Designing a minibinder against a NIPSNAP domain-containing protein

The target is a NIPSNAP domain-containing protein from Pseudomonadota.

Target sequence: MIIARWYCQARFGHKQELLAKTREWWTTIGREIGQTDYTITTGSIGAAESVVAVDLRVADLATLSAQWDKLAERADHREWGKAIEPLVVSGSTRWEIYRVVE

Starting binder sequence: SAGDYSRDELLELVWEVAKEVNRFADQKGKEEIIEELFGDFSEILSLLQNGGKSAFPRILELIERLAERFERIKAANQ

Nothing here is measured; every structure and outcome is a computed prediction.

1. Does the swap S42D make the binder stick better to the target? Result: No, predicted binding is worse than for the starting design, which serves as the baseline. Ser42, in the binder's second helix, rests against target Arg94 and hydrogen-bonds to the backbone of target Trp95. With aspartate, the candidate cannot be placed reliably. Aspartate cannot donate a hydrogen bond as a hydroxyl does, which may outweigh any attraction to Arg94.

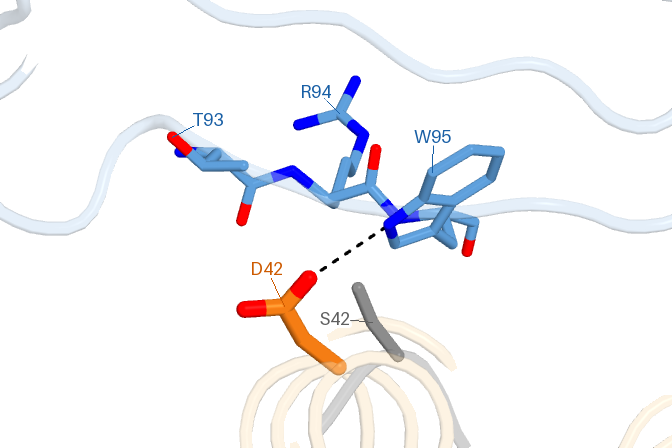
S42D near target Thr93, Arg94 and Trp95, with the old side chain gray, the new one orange and target residues blue. Dashes in these pictures mark polar contacts in a single prediction; the text counts only contacts that most of the models share.

2. Is D8S likely to hurt the interaction? Result: No, the predicted interaction stays about the same, and the baseline keeps Asp8. This residue, in the binder's first helix, touches target Ala62 and makes a backbone hydrogen bond to target Ser65. Serine keeps the bond but loses the Ala62 contact, suggesting that the acidic side chain adds little.

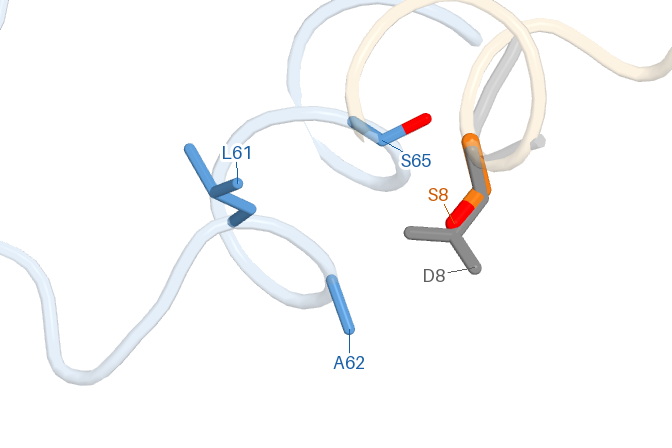
D8S beside target Leu61, Ala62 and Ser65.

3. Would R7H tighten or loosen the grip on the target? Result: Loosen it, by prediction, so Arg7 stays. From the binder's first helix, Arg7 lies against target Ser65, Trp68 and Asp69 and forms a salt bridge with Asp69. The candidate has no dependable bound structure. Histidine is shorter and mostly uncharged, so it probably cannot sustain the bridge.

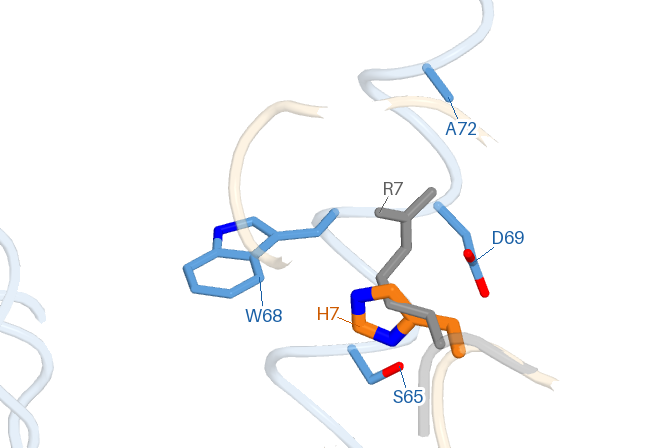
R7H overlaid on the baseline pose, with target Ser65, Trp68, Asp69 and Ala72.

4. How does predicted affinity change with L45I? Result: Predicted affinity falls, and the swap is dropped. Leu45, in the binder's second helix, nestles against Trp95 and Ile97 on a target strand. With isoleucine, the binder's position becomes uncertain. Both side chains are hydrophobic and equal in size, so the likely issue is shape: isoleucine branches closer to the backbone.

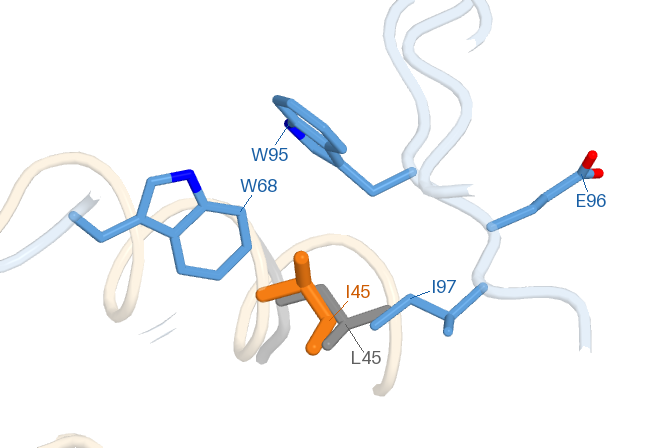
L45I beside target Trp68, Trp95, Glu96 and Ile97.

5. Does Q49R improve binding? Result: Yes, predicted binding improves, and this candidate becomes the baseline. Gln49, in the binder's second helix, contacts target Trp68 and Trp95 and hydrogen-bonds to the latter. Arginine gives up that bond but keeps both tryptophans and also reaches target Leu71. Its longer chain, and a positive charge that suits aromatic rings, may explain the gain.

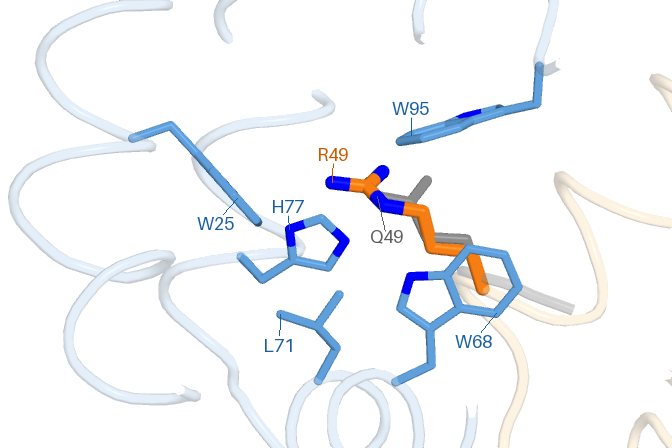
Q49R among target Trp25, Trp68, Leu71, His77 and Trp95.

6. Is R7M likely to weaken the interaction? Result: Yes, it is predicted to weaken it greatly, and the baseline stands. Methionine could in principle lie along target Ser65 and Trp68 as binder Arg7 does, but it has no charge to pair with target Asp69. No trustworthy complex emerges, so blaming the missing salt bridge is an inference.

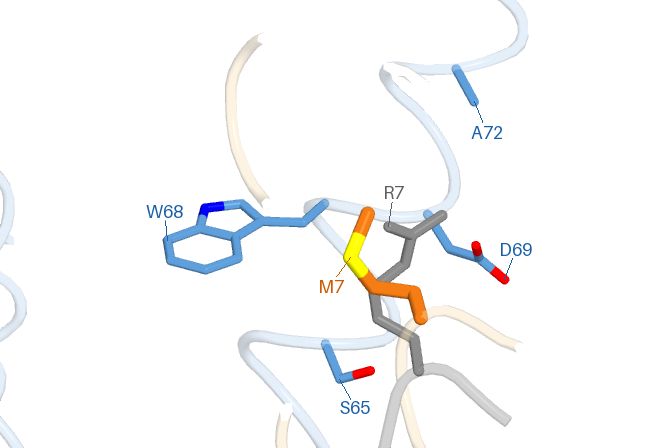
R7M beside target Ser65, Trp68, Asp69 and Ala72.

7. Would L48P strengthen or weaken the binder's hold? Result: Weaken it sharply, according to the prediction, so Leu48 is kept. This binder residue leans on target Trp68 from the second helix, whereas the proline candidate finds no clear placement. Proline offers less hydrophobic reach and interrupts helical hydrogen bonding, so it may also disturb neighboring interface residues.

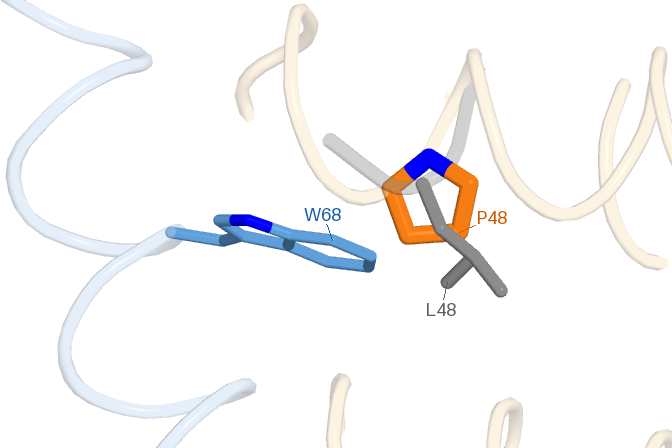
L48P overlaid on the baseline pose, with target Trp68.

8. What happens to predicted affinity with R7K? Result: It falls steeply, and the baseline is unchanged. Lysine retains the positive charge that binder Arg7 presents to target Asp69, yet the bound arrangement is uncertain. Charge alone seems insufficient. Arginine's flat, branched tip may be needed to engage Asp69 while the side chain lies against target Trp68.

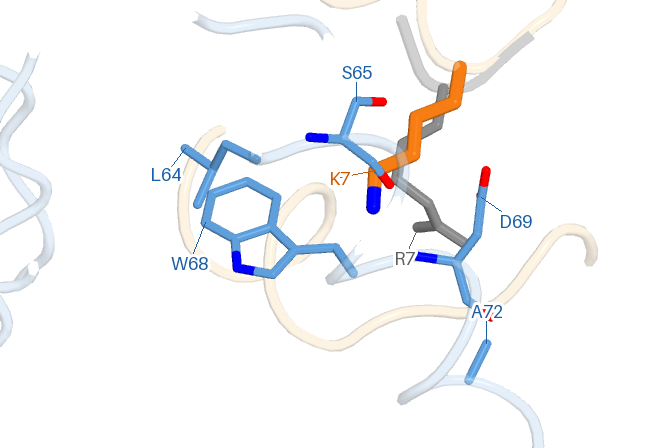
R7K overlaid on the baseline pose, with target Leu64, Ser65, Trp68, Asp69 and Ala72.

9. Does L45F help the binder stick? Result: No, predicted binding is far worse, and Leu45 remains. The candidate cannot be positioned with confidence. An aromatic ring might seem a good partner for target Trp95, but the space that leucine fills beside Trp95 and Ile97 may not accept a larger, stiffer group.

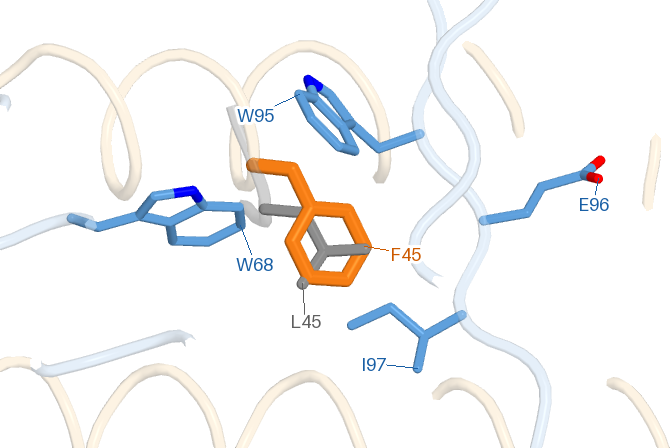
L45F beside target Trp68, Trp95, Glu96 and Ile97.

10. Should R7T be expected to harm the interaction? Result: Yes, the predicted harm is large, and the swap is set aside. No reliable bound structure is available to inspect. Threonine is short, neutral and less comfortable in a helix, so it probably matches neither binder Arg7's reach across target Trp68 nor its pairing with target Asp69.

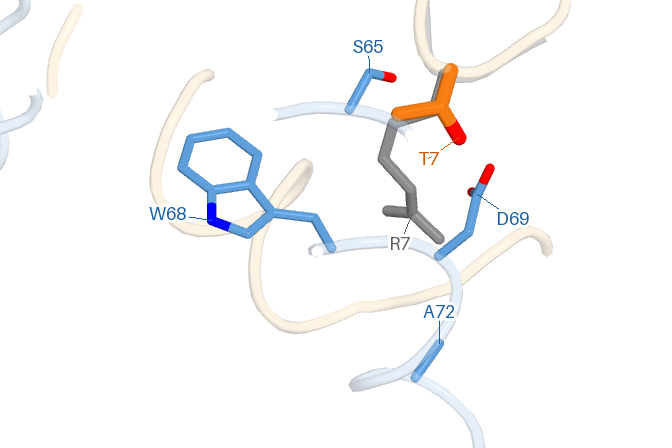
R7T overlaid on the baseline pose, with target Ser65, Trp68, Asp69 and Ala72.

11. Would N50Y tighten or loosen the grip? Result: Loosen it considerably, as modelled, so the baseline keeps Asn50. At the end of the binder's second helix, this asparagine hydrogen-bonds to target His77. Tyrosine leaves the binding arrangement in doubt. Its hydroxyl sits much farther from the backbone, on a bulky ring, and is probably misplaced for the same bond.

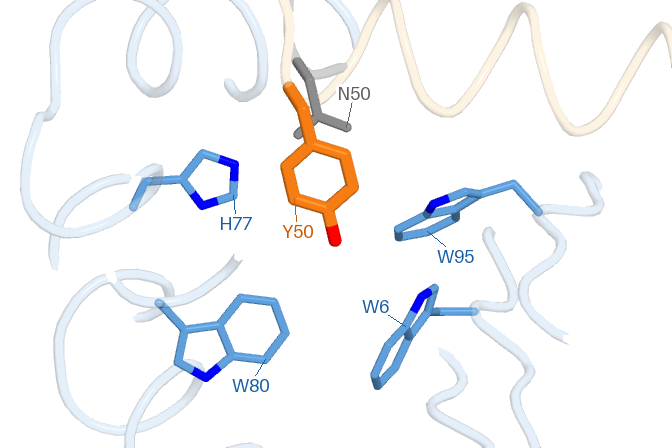
N50Y among target Trp6, His77, Trp80 and Trp95.

12. How does L45R affect predicted affinity? Result: Predicted affinity drops a long way, and the swap is not kept. Binder Leu45 offers a compact nonpolar surface to target Trp95 and Ile97, while the arginine candidate has no convincing fit. Burying a long, charged side chain against that patch is likely to be costly.

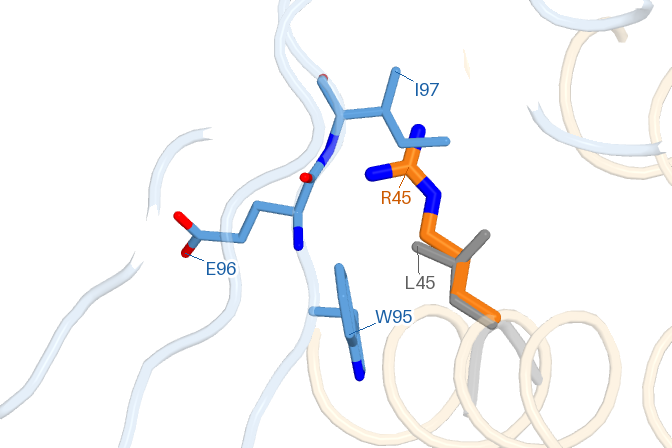
L45R overlaid on the baseline pose, with target Trp95, Glu96 and Ile97.

13. Does G51W make the binder hold on better? Result: No, computed binding is much worse, and Gly51 stays. This glycine sits in a binder loop and only grazes target Ala72. With tryptophan the complex is poorly defined. So faint a contact does not explain the loss; the large ring may clash, or the loop may need a bend that glycine allows.

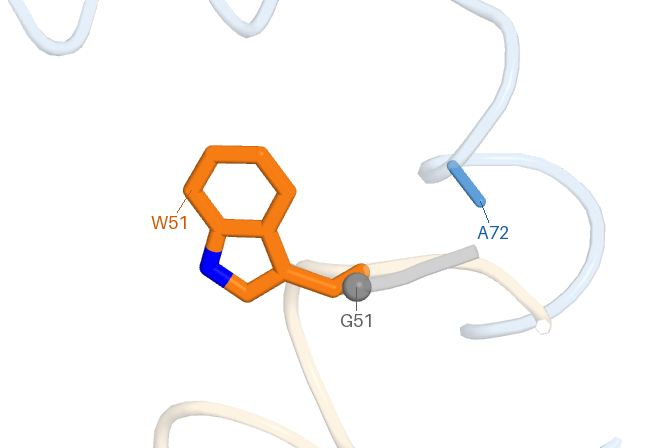
G51W overlaid on the baseline pose, with target Ala72.

14. Is D8L likely to hurt the interaction? Result: No, it is predicted to help greatly, and the baseline becomes Q49R+D8L. In the preceding baseline, binder Asp8 contacts only target Ala62. Leucine spreads across Leu61, Ala62 and Ser65 on the target helix, with a backbone hydrogen bond to Ser65. Since serine at this position made that bond without benefit, the added hydrophobic contact is the likelier cause.

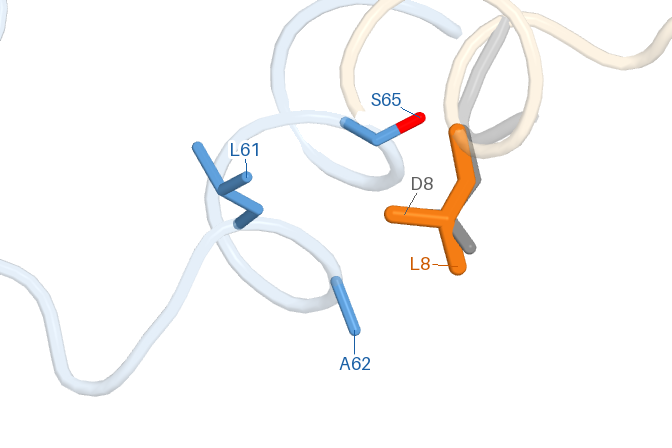
D8L beside target Leu61, Ala62 and Ser65.

15. Would R49M firm up or relax the grip? Result: Relax it, by prediction, so Arg49 is retained. Methionine touches target Trp68, Leu71 and Trp95 just as arginine does, but binder Leu11 loses its contact with Trp68. Reaching these residues is apparently not enough. Arginine's charge near the rings, or the way it seats the binder, may also matter.

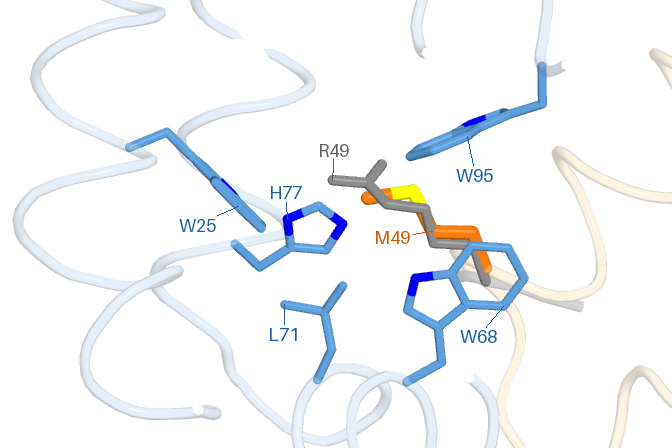
R49M among target Trp25, Trp68, Leu71, His77 and Trp95.

16. What does L45I do to predicted affinity on the Q49R+D8L baseline? Result: Predicted affinity falls here too, and Leu45 stays. Isoleucine keeps target Trp95 but trades target Ile97 for Trp68, while binder Leu48 loses its own contact with Trp68. The different branching seems to shift the packing away from the target strand at a neighbor's expense.

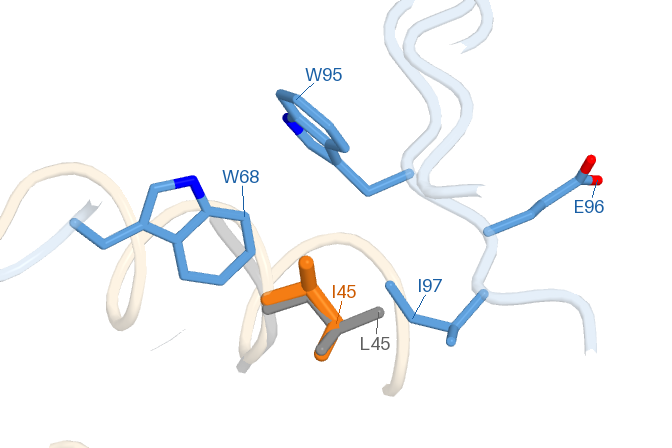
L45I with target Trp68, Trp95, Glu96 and Ile97.

17. Does R7L give better binding? Result: No, predicted binding is far worse, and the swap is discarded. Leucine still touches target Ser65, Trp68 and Asp69, but the salt bridge disappears, as does the backbone hydrogen bond from binder Leu8 to Ser65. New contacts, from binder Trp15 to target Arg99 and binder Arg49 to target Trp25, do not compensate. This suggests that packing cannot replace arginine's particular pairing with Asp69.

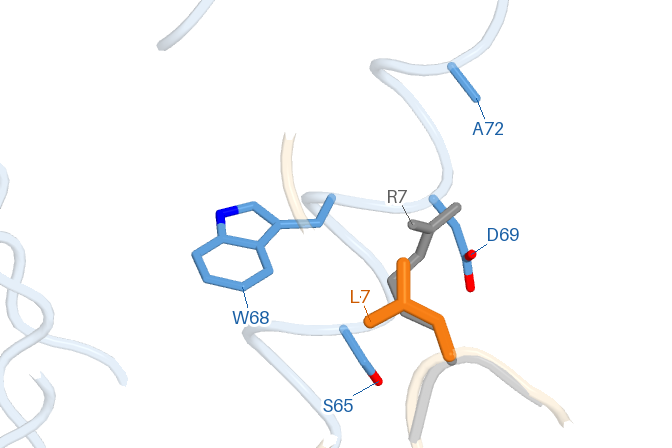
R7L beside target Ser65, Trp68, Asp69 and Ala72.

18. Is N50F likely to damage the interaction? Result: Yes, the predicted damage is severe, so Asn50 remains. Phenylalanine presses against target His77, Trp80 and Gly81 but cannot make asparagine's hydrogen bond to His77. Binder Arg49 gains a backbone hydrogen bond to His77 and loses touch with target Leu71. As with tyrosine, a large ring seems a poor substitute for a small polar group here.

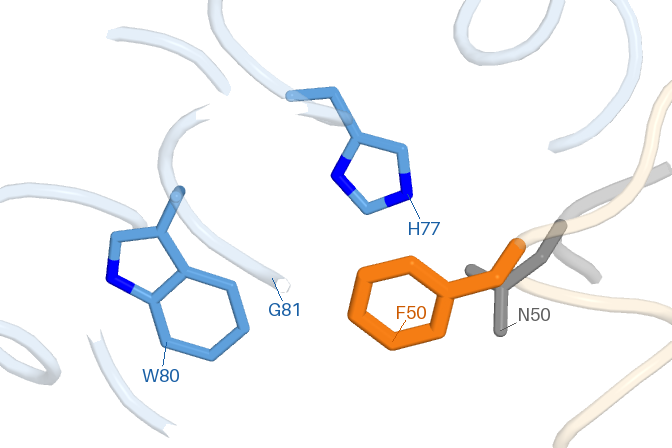
N50F beside target His77, Trp80 and Gly81.

19. Would F38R tighten or loosen the hold on the target? Result: Tighten it, according to the prediction, and the swap joins the baseline. Phe38, in the binder's second helix, makes no consistent contact with the target. Arginine forms a salt bridge with target Glu96, although it also comes near the positive charge of target Arg94. The attraction appears to outweigh the repulsion.

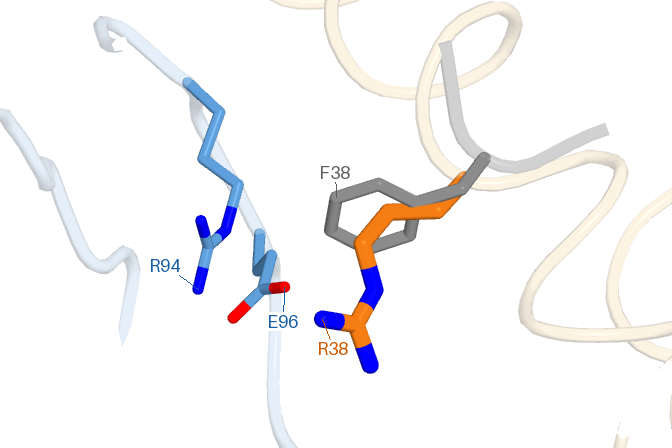
F38R beside target Arg94 and Glu96.

The best design overall carries Q49R+D8L+F38R. It is predicted to bind far better than the starting design, and its interface is modelled with confidence.

Final binder sequence: SAGDYSRLELLELVWEVAKEVNRFADQKGKEEIIEELRGDFSEILSLLRNGGKSAFPRILELIERLAERFERIKAANQ

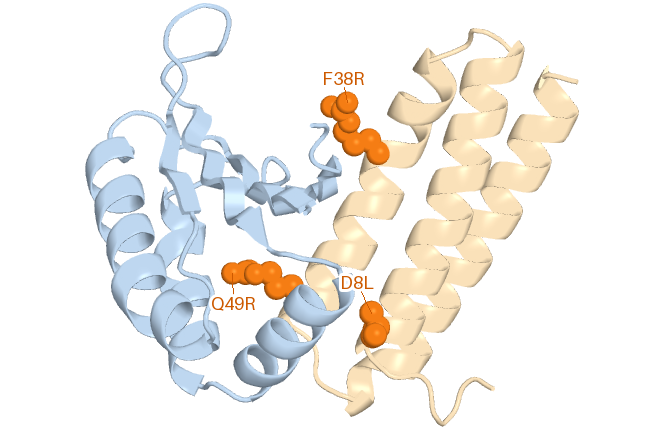
The whole final complex, with the target pale blue, the binder pale orange and the side chains changed by Q49R+D8L+F38R as orange spheres.

On the binder's first helix, the predictions favor Arg7, bridging to target Asp69, and a hydrophobic Leu8 against target Leu61, Ala62 and Ser65. Binder Leu11 and Trp15 also lie against this target helix, though neither is tested by a swap.

On the second helix, they favor Arg38 paired with target Glu96, and a small hydrogen-bond donor, Ser42, at the backbone of target Trp95. Leucine suits binder position 45, against the target strand from Trp95 to Ile97, and position 48, against target Trp68. Position 49 does best with arginine spanning target Trp68, Leu71 and Trp95, and position 50 with a compact, polar asparagine bonded to target His77.

The predictions argue against replacing binder Arg7, even with lysine, and against changing the branching, size or charge of Leu45. They also disfavor aspartate at 42, proline at 48, methionine in place of Arg49, aromatic rings at 50 and tryptophan in place of the loop's Gly51. Extra bulk alone is not rewarded: the predicted gains come from side chains whose shape and chemistry appear to match the target surface facing them.